# What does a small sulfur carrier protein want from a nanobody?

The target is the sulfur carrier subunit of molybdopterin synthase, from Gammaproteobacteria. The binder is a nanobody, a single antibody domain that binds mainly through three loops, CDR1 to CDR3.

Target sequence: MHQTIEITVHYFAKLRDLTNKEKESIEIAIESTPKDIYKQLNEMYGLPDNPNLKIAINDSFASWESELQDKDKLVFIPPVTGG

Starting nanobody sequence: QVQLQESGGGLVQAGGSLRLSCAASGNIDSFIQMGWYRQAPGKERELVASIYKKVIFIYADSVKGRFTISRDNAKNTVYLQMNSLKPEDTAVYYCAARSKGYGGRRADEPGSYQYWGQGTQVTVSS

Predicted structure:
Amino acid sequence: MHQTIEITVHYFAKLRDLTNKEKESIEIAIESTPKDIYKQLNEMYGLPDNPNLKIAINDSFASWESELQDKDKLVFIPPVTGG
Amino acid sequence: QVQLQESGGGLVQAGGSLRLSCAASGNIDSFIQMGWYRQAPGKERELVASIYKKVIFIYADSVKGRFTISRDNAKNTVYLQMNSLKPEDTAVYYCAARSKGYGGRRADEPGSYQYWGQGTQVTVSS
């Protein structure tokens, strides 16, 4: 059985500029992690490799290895840069 | 040398179902992304669904829950199962594909796709 979940991804700062999106809904495989998803979005949109990028799930900081659940809100949080 | 060939379009009553297929020929390298776009008379071409590898699925809000995109990577074929069809789904449906490295920052934009099919008409009668 092929199972998927739907999540909403939020892009801020440079990531918003690169994707030209504030957010989008995507369907992904069950048991996906933020690490899995960012790897694919990086390839899909040409996003940068950023070791200082943090993530939040449902408004709480989370591990890149967290298992995503249906209807989760995943936020990629770029580091603060001085203008 | 790559060509995309759609099939499965036609006339169907509202509430019915259709399954579109799009097969690629030529280059045997896998496309990194394939998708379906549609264009109704007097409207701009819009995304219906896309699939990145077999990992990320994107659907237009108007088709969520009714349409399912899938992909057979061994055959470089993408499918669109369309259920609970409505007259508003009437359009020419286009298959699109891109290889790894092509496109860029706006992967869902039509301009990000390298190859396009000729289109197949879907007509949903009330």
């Amino acid at each position: 059985m092929h199972q998927t979940i739907e999540i909403t991804v939020h892009y801020f700062a440079k990531l918003r500029d690169l994707t030209n999106k504030e957010k989008e809904s995507i369907e992904i495989a069950i048991e996906s992690t933020p690490k899995d998803i960012y790897k694919q979005l990086n390839e899909m949109y040409g996003l940068p490799d950023n070791p200082n990028l943090k993530i939040a799930i449902n408004d709480s900081f989370a591990s890149w290895e967290s298992e995503l659940q249906d209807k989760d809100k995943l936020v990629f949080i770029p580091p603060v840069t001085g203008g | 040398q790559v060509q995309l060939q759609e099939s499965g379009g036609g006339l169907v009553q509202a509430g019915g179902s259709l399954r579109l297929s799009c097969a690629a020929s030529g280059n045997i390298d896998s496309f990194i992304q394939m998708g379906w776009y549609r264009q109704a008379p007097g409207k701009e071409r819009e995304l219906v669904a896309s699939i990145y590898k077999k990992v990320i699925f994107i659907y237009a809000d108007s088709v969520k829950g009714r349409f399912t995109i899938s992909r057979d990577n061994a055959k470089n074929t993408v499918y669109l199962q369309m259920n609970s069809l409505k007259p508003e789904d009437t359009a020419v449906y286009y298959c699109a594909a891109r290889s790894k490295g092509y496109g860029g920052r706006r992967a869902d934009e039509p301009g990000s796709y390298q190859y396009w099919g000729q289109g197949t008409q879907v007509t949903v009668s009330s």

Residues are numbered sequentially along each chain. No effect described here has been tested at the bench; structures and rankings alike are model predictions.

In the starting model, the nanobody's CDR2 lies across a target helix (Gln40, Leu41, Glu43, Met44) and a neighboring strand (Ile26, Glu27). CDR3 reaches the end of that helix at Met44 and Tyr45, and also Leu18, Asn20 and Lys21. The site is thus part greasy and part charged. Each variant below is compared with the reference, the best design so far.

## 1. Tyr52Asn, Lys53Thr, Arg98Trp, Arg106Asn

Can smaller polar residues serve in CDR2 while CDR3 swaps two arginines for Trp98 and Asn106? In the reference, Tyr52 lies against the target's Gln40, Glu43 and Met44 and hydrogen-bonds to Glu43. Lys53 hydrogen-bonds to Gln40 and forms a salt bridge with Glu43. Arg98 hydrogen-bonds to the backbone of Met44, and Arg106 rests on Asn20.

The variant is predicted to bind worse, and the reference stays. The model finds no reliable placement for it, so no new contacts can be read. One likely factor is that Thr53 has no charge to offer Glu43.

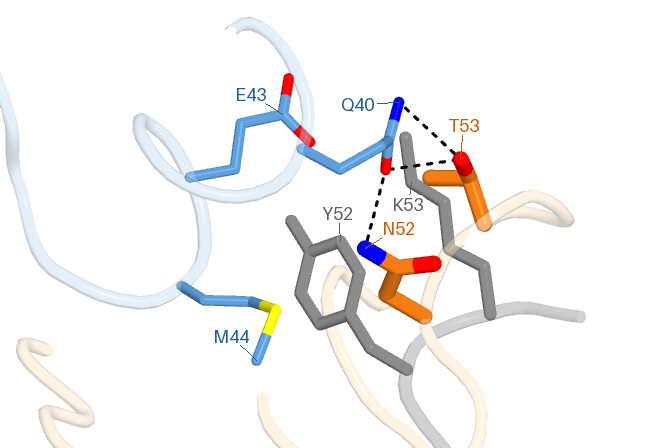
Tyr52Asn and Lys53Thr beside target residues Gln40, Glu43 and Met44, with old side chains gray, new ones orange and the target's residues blue. The close-ups each come from a single predicted structure, whose polar contacts are dashed; the text follows the consensus of the predictions, so the two can differ.

## 2. Gln33Arg, Val55Gly, Gly104Ser, Asp108Ser

What if four scattered positions change size or charge at once? Gln33 only grazes the target's Met44, and Gly104 grazes Met44 and Tyr45. Val55 sits against Gln40. Asp108 forms a salt bridge with Lys21, though it also lies near the like-charged Glu24.

This one comes out behind in the prediction, again without a dependable placement. Losing the Val55 side chain and the Asp108 charge may both contribute, but the group cannot separate them. The reference is unchanged.

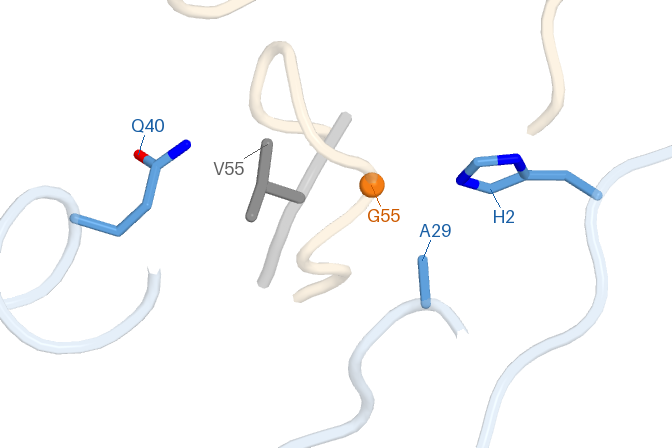
Val55Gly, with target residues His2, Ala29 and Gln40.

## 3. Lys53Arg, Arg98Ser, Arg105Gly, Arg106Gln

Does it matter which basic residue sits at 53, and whether CDR3 keeps its arginines? Lys53 pairs with the target's Glu43 and hydrogen-bonds to Gln40, while Arg98 holds the backbone of Met44. Arg105 and Arg106 rest on Leu18 and Asn20.

Again the prediction is for worse binding, and the reference is kept. No trustworthy interface emerges. Since Arg53 keeps the positive charge, the loss may lie more with the three missing arginines, but that remains a guess.

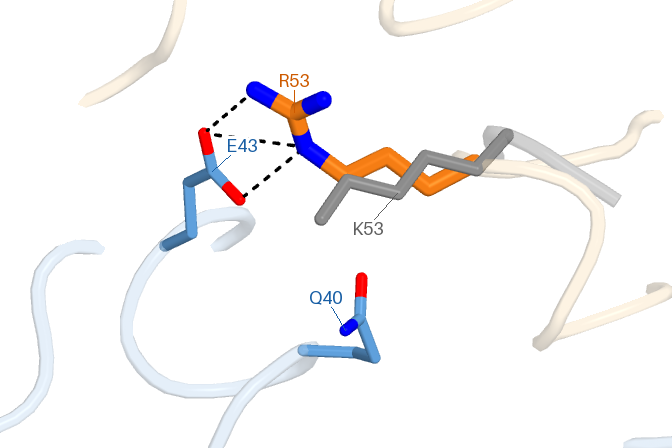
Lys53Arg, with target residues Gln40 and Glu43.

## 4. Lys53Gly

What does the Lys53 side chain contribute by itself? It makes the hydrogen bond to the target's Gln40 and the salt bridge with Glu43, and glycine has no side chain to replace either.

As a lone substitution, Lys53Gly is predicted to bind worse, so the reference stands. The model offers no confident new arrangement, but the missing charge opposite Glu43 is a sensible explanation.

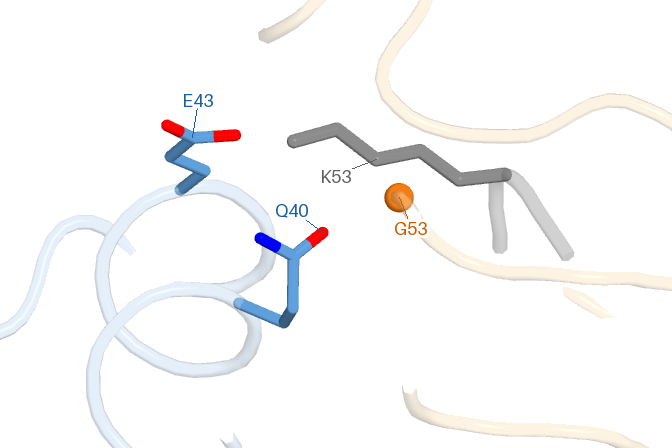
Lys53Gly, with target residues Gln40 and Glu43.

## 5. Ile32Lys, Tyr52Phe, Gly103Thr, Arg105Asp

What happens when CDR1 gains a charge, Tyr52 loses its hydroxyl, and CDR3 takes Thr103 and Asp105? Ile32 and Gly103 have no steady target contact. Tyr52 touches Gln40, Glu43 and Met44 and hydrogen-bonds to Glu43; Arg105 rests on Leu18.

The variant comes out ahead in the prediction, and all four substitutions carry forward into a new reference. Lys32 now forms a salt bridge with the target's Glu43. Phe52 still lies against Glu43 and Met44 but gives up the hydrogen bond. Thr103 and Asp105 make no steady contact, and Ala107 loses its contact with Met44. The new charge pair is the likeliest benefit, though the group does not prove it.

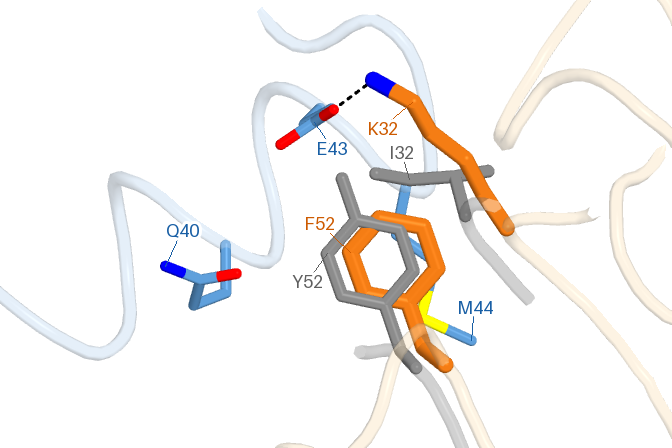
Tyr52Phe and Ile32Lys, with target residues Gln40, Glu43 and Met44.

## 6. Ile56Leu, Phe57His, Tyr102Leu, Ala107Ile

How much freedom is there in the shape of the greasy residues? Ile56 fits against the target's Ile26, Gln40 and Leu41. Phe57 lies on Glu27 and also pairs with it backbone to backbone. Tyr102 covers Tyr45 and Gly46, and Ala107 touches Tyr45.

Predicted binding is much worse, and the reference remains. With no reliable placement, the contacts cannot say which change matters most; replacing Phe57 with the smaller, more polar histidine is one plausible cause.

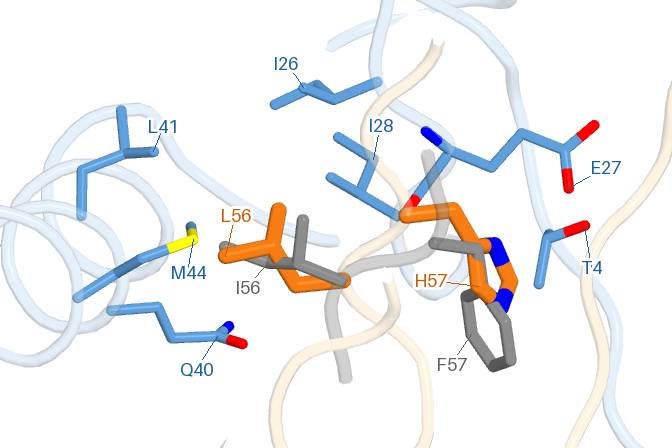
Ile56Leu and Phe57His, with target residues Thr4, Ile26, Glu27, Ile28, Gln40, Leu41 and Met44.

## 7. Asp108Arg

Can the charge at 108 be reversed? Asp108 forms a salt bridge with the target's Lys21 and hydrogen-bonds to Tyr45, but sits near the acidic Glu24.

This single substitution falls far behind in the prediction, so Asp108 stays. No dependable interface is modeled. Arginine would turn attraction to Lys21 into repulsion, which probably outweighs any gain near Glu24.

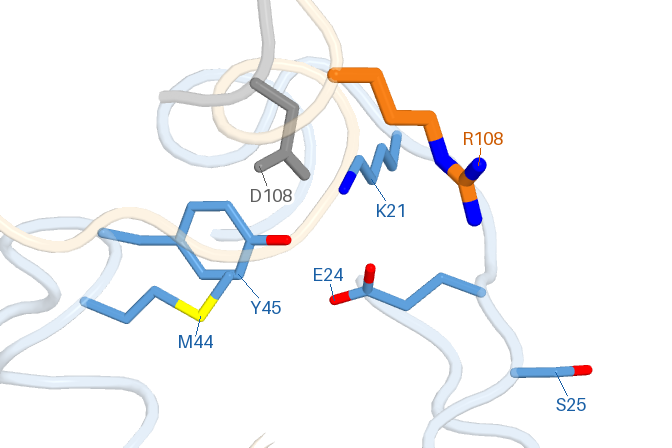
Asp108Arg, laid onto the earlier design's pose, with target residues Lys21, Glu24, Ser25, Met44 and Tyr45.

## 8. Gly104Pro

What if flexible Gly104 becomes rigid proline? In the current reference, this residue has no steady contact with the target.

The variant is predicted to bind worse, and Gly104 is retained. Pro104 makes no steady contact either, while Ala107 actually gains one with the target's Met44. The contacts therefore don't explain the result.

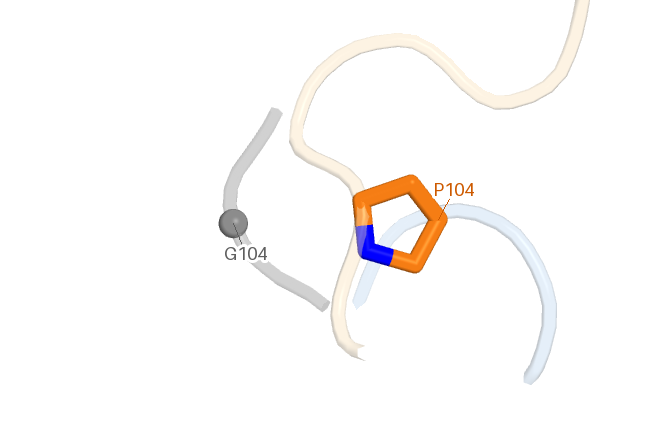
Gly104Pro, with the old binder laid onto the new pose; no target residue is close enough to be drawn.

## 9. Val55Ser, Phe57Glu, Arg98Tyr, Gly101Arg

Can CDR2 turn more polar while CDR3 takes on bulk? Val55 rests on the target's Gln40, and Phe57 lies against Glu27 as well as pairing with its backbone. Arg98 now just brushes Met44, and Gly101 brushes Glu43 and Met44.

The answer is a much worse prediction, leaving the reference as it was. No clear placement results. Glu57 would bring a negative charge toward the target's Glu27, a likely penalty, though three other changes came with it.

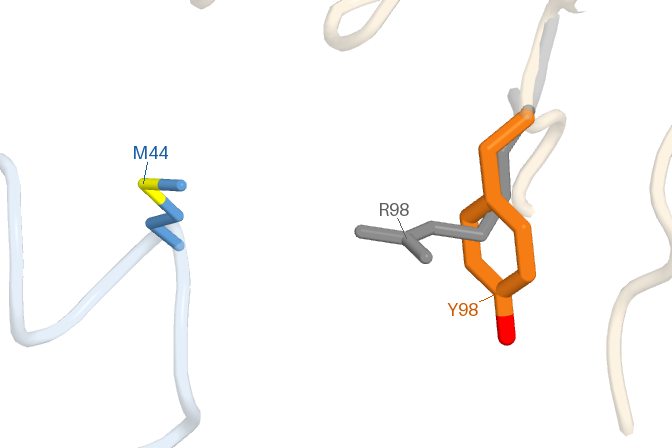
Arg98Tyr, laid onto the earlier design's pose, with target residue Met44.

## 10. Phe52His, Val55His, Tyr102Ile, Ala107Trp

What do two histidines in CDR2 and a reshaped CDR3 do? Phe52 rests on the target's Glu43 and Met44, and Val55 on Gln40. Tyr102 covers Tyr45 and Gly46, while Ala107 touches Tyr45.

The variant is predicted to bind better, and all four substitutions join the reference. His52 hydrogen-bonds to Gln40 and Glu43 while still touching Met44. His55 keeps the contact with Gln40 and pairs with Ala29 through its backbone. Ile102 has no steady contact, but Trp107 covers Met44 and Tyr45, hydrogen-bonds to Tyr45 and pairs with Met44 backbone to backbone. Phe57 also reaches Thr4. Trp107's broad aromatic surface probably helps, though its share is not isolated.

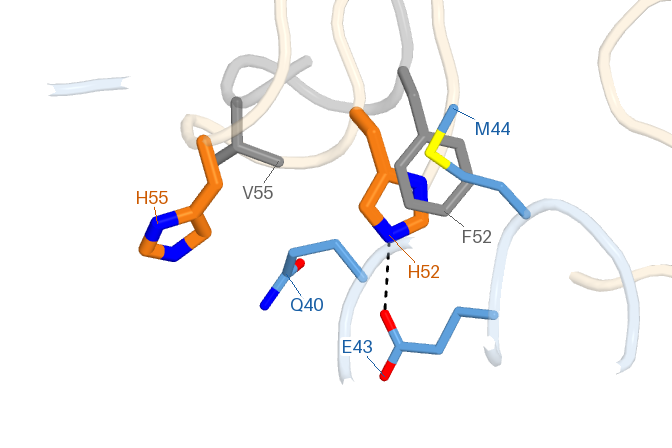
Val55His and Phe52His, with target residues Gln40, Glu43 and Met44.

## 11. Lys53Arg, His55Val, Asp105Gly, Trp107Ala

Do these positions tolerate another exchange? Lys53 binds the target's Gln40 and Glu43, and His55 touches Gln40 and pairs with the Ala29 backbone. Asp105 skims Met44 and Tyr45, while Trp107 has the contacts just described.

The variant comes out behind in the prediction and is set aside. Arg53 keeps the salt bridge but not the hydrogen bond to Gln40. Val55 preserves both contacts of His55, and Gly105 only skims Leu18 and Tyr45. Ala107 still touches Met44 and Tyr45 but loses both hydrogen bonds; its smaller surface may be part of the cost.

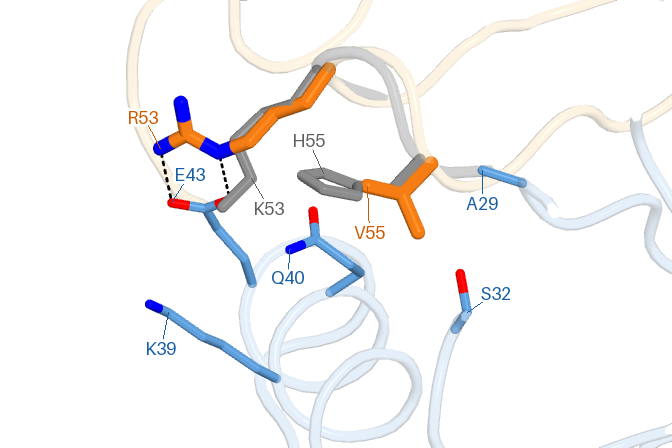
His55Val and Lys53Arg, with target residues Ala29, Ser32, Lys39, Gln40 and Glu43.

## 12. Lys32Arg, Ile56Asn, Phe57Asn, Ile58Tyr

Can asparagines replace the greasy center of CDR2? Lys32 pairs with the target's Glu43. Ile56 is surrounded by Ile26, Gln40, Leu41 and Met44, Phe57 lies on Thr4 and Glu27, and Ile58 on Ile26.

Binding is predicted to be much worse, and the reference holds. The model yields no reliable interface. Polar asparagine is poorly suited to greasy neighbors such as Ile26 and Leu41, which likely contributes.

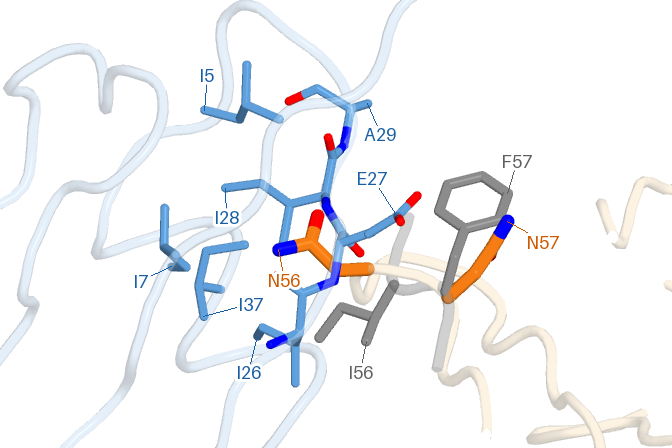
Ile56Asn and Phe57Asn, laid onto the earlier design's pose, with target residues Ile5, Ile7, Ile26, Glu27, Ile28, Ala29 and Ile37.

## 13. His52Phe, Lys53Arg, His55Val, Arg98Gly

What if three CDR2 residues change while Arg98 is cut back to glycine? His52 and Lys53 both bond to the target's Gln40 and Glu43. His55 touches Gln40 and pairs with the Ala29 backbone, and Arg98 skims Glu43 and Met44.

This variant drops far behind in the prediction, and none of it is kept. Phe52 touches only Met44, Arg53 only Gln40, and Gly98 nothing steadily. Val55 keeps its backbone pairing and reaches Ile37 as well as Gln40. Elsewhere, Lys32 loses its salt bridge with Glu43, and Lys64 loses one with Glu6. The broad loss of polar and charged contacts fits the result.

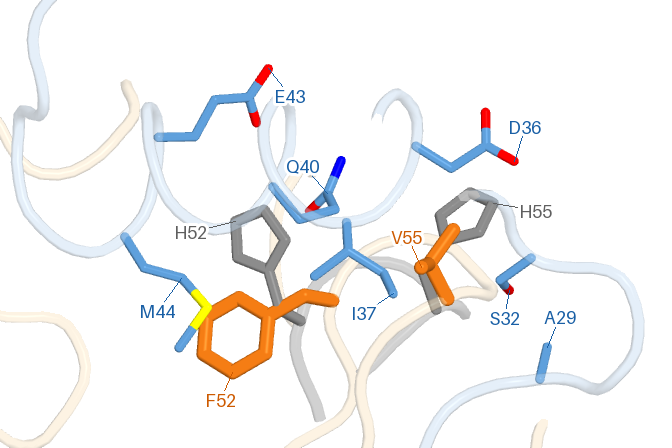
His55Val and His52Phe, with target residues Ala29, Ser32, Asp36, Ile37, Gln40, Glu43 and Met44.

## 14. His55Val

What does valine do at 55 with everything else held fixed? His55 rests on the target's Gln40 and pairs with Ala29 through its backbone.

The variant is predicted to bind better and becomes the reference, with Val55 carried forward. The backbone pairing survives, and the side chain now touches Asp36 and Ile37 as well as Gln40. Greasy valine probably suits Ile37 better than polar histidine does.

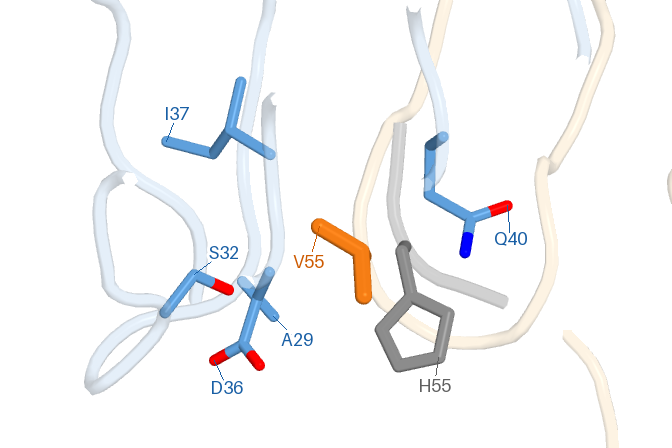
His55Val, with target residues Ala29, Ser32, Asp36, Ile37 and Gln40.

## 15. Gln33Leu, Ile51Thr, Phe57Leu, Arg98Met

Is a greasy side chain of another shape enough at 57? Phe57 now spans the target's His2, Thr4, Glu27, Ile28 and Ala29. Gln33 skims Met44, Ile51 has no steady contact, and Arg98 hydrogen-bonds to the backbone of Glu43.

Predicted binding is much worse, and the reference stays. There is no dependable placement to examine. Leucine is greasy but lacks phenylalanine's flat ring, so it may cover this strand less well.

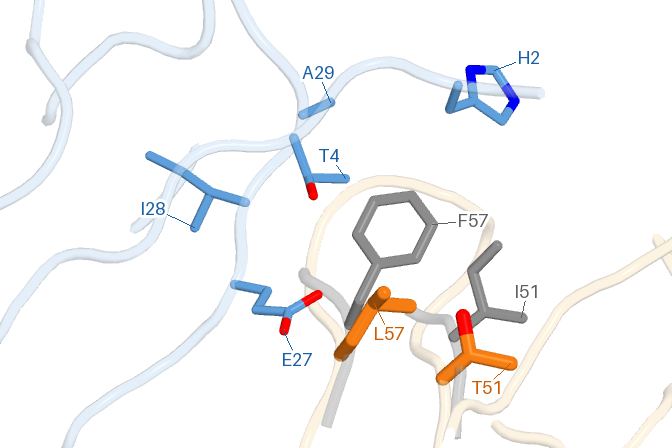
Phe57Leu and Ile51Thr, with target residues His2, Thr4, Glu27, Ile28 and Ala29.

## 16. Ile51Tyr, Ile56Pro, Ile58Val, Arg98Gln

Can the isoleucines of CDR2 be exchanged? Ile56 fits against the target's Ile26, Gln40 and Leu41, and Ile58 against Met44. Ile51 makes no steady contact, and Arg98 holds the Glu43 backbone.

The variant ranks far behind in the prediction, so nothing changes in the reference. No reliable interface forms in the model. Proline's rigid ring at 56 may disturb the loop, but the group leaves this open.

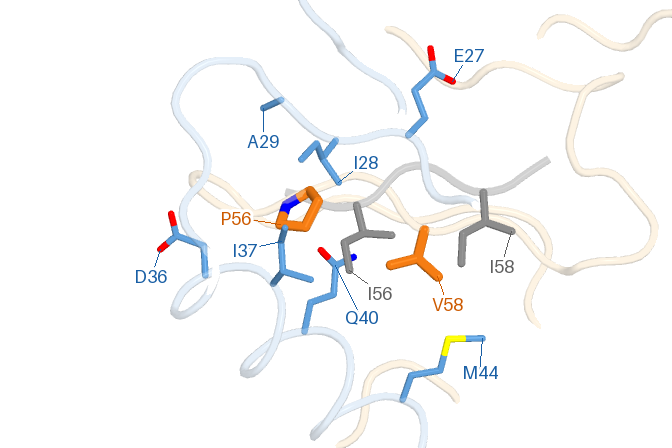
Ile56Pro and Ile58Val, with target residues Glu27, Ile28, Ala29, Asp36, Ile37, Gln40 and Met44.

## 17. Arg98Lys

Does position 98 need arginine specifically, or just a positive charge? Arg98 hydrogen-bonds to the backbone of the target's Glu43.

The prediction is essentially level, and the reference keeps its arginine. Lys98 makes no steady contact, so that hydrogen bond seems to add little by itself. Retaining the charge may be enough.

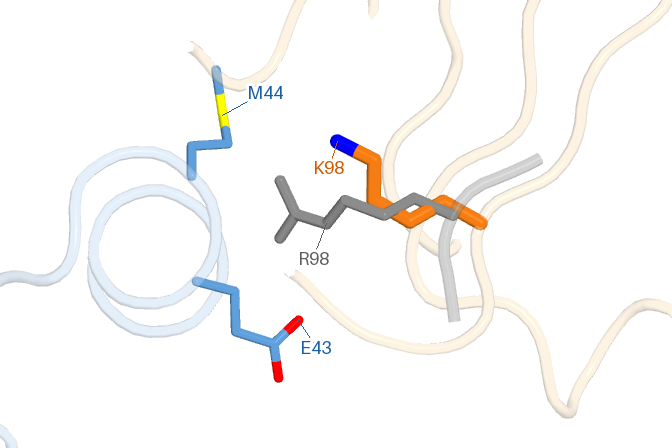
Arg98Lys, with target residues Glu43 and Met44.

## 18. Ile51Tyr, Phe57Gly, Tyr59Phe, Ile102Asn

What remains if Phe57 loses its whole side chain while three other positions change? Phe57 spans the target's strand from Glu27 to Ala29 and touches His2 and Thr4. Tyr59 rests on Glu27 and Ile102 on Met44; Ile51 has no steady contact.

Predicted binding is much worse, and the reference is retained. The model gives no clear placement. Removing the large aromatic side chain at 57 is a likely cause, though not an isolated one.

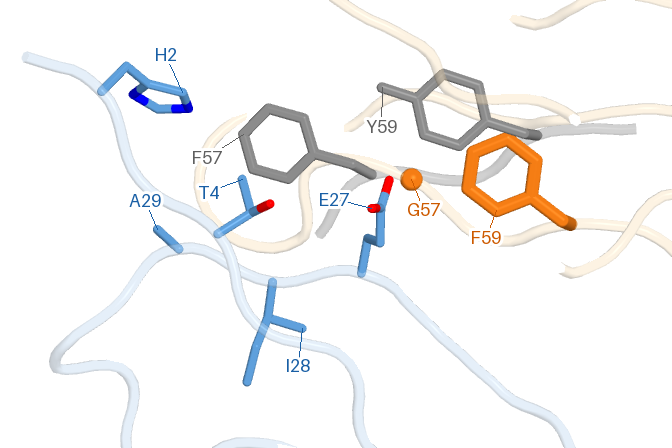
Phe57Gly and Tyr59Phe, with target residues His2, Thr4, Glu27, Ile28 and Ala29.

## 19. Lys32Glu

What if the CDR1 charge is reversed? Lys32 lies against the target's Glu43 and forms a salt bridge with it.

The variant is predicted to bind worse, and Lys32 stays. Glu32 still touches Glu43, but now as a like charge. Arg98 loses its bond to the Glu43 backbone, while Arg106 gains contacts with Thr19 and Tyr45, and Trp107 pairs with the Met44 backbone. Repulsion at Glu43 probably outweighs these gains.

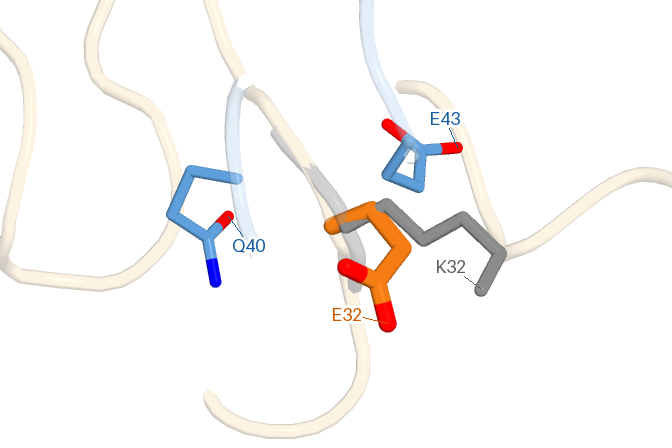
Lys32Glu, with target residues Gln40 and Glu43.

## The final design

The best design is the reference set by His55Val. It differs from the start by Ile32Lys, Tyr52His, Tyr102Ile, Gly103Thr, Arg105Asp and Ala107Trp, with Val55 back in its original place. It is predicted to bind much better than the starting nanobody.

Final nanobody sequence: QVQLQESGGGLVQAGGSLRLSCAASGNIDSFKQMGWYRQAPGKERELVASIHKKVIFIYADSVKGRFTISRDNAKNTVYLQMNSLKPEDTAVYYCAARSKGITGDRWDEPGSYQYWGQGTQVTVSS

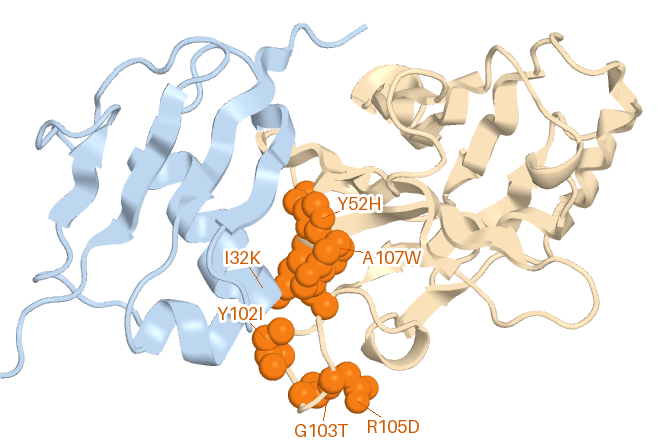
The whole final complex, with the target pale blue, the binder pale orange, and the side chains that differ from the start shown as orange spheres.

## What this target wants from a binder

The predictions favor a greasy CDR2 center flanked by positive charge. Phe57 lies along the target's strand, and every replacement tried there (histidine, glutamate, asparagine, leucine, glycine) sits in a much worse group, though never alone. Ile56 and Ile58 show the same pattern, with the same doubt. At 55, valine beats histidine in a direct comparison, while glycine and serine appear only in losing groups.

Near the target's Glu43, the predictions favor lysine at 32 and 53. Reversing the charge at 32, or removing the side chain at 53, hurts by itself. Arginine at either position appears only in losing groups, so its own effect is unknown. Position 98 accepts arginine or lysine equally well.

In CDR3, Trp107 offers a broad surface to Met44 and Tyr45. It arrived in a winning group and left in a losing one, as did His52, so both look useful without being proven. Asp108 should not become arginine, even though the final model shows no steady contact there. Gly104 is best not made proline, for reasons the contacts don't reveal.

What to avoid, then, is negative charge facing Glu43, polar or undersized residues in the greasy center of CDR2, and positive charge at 108.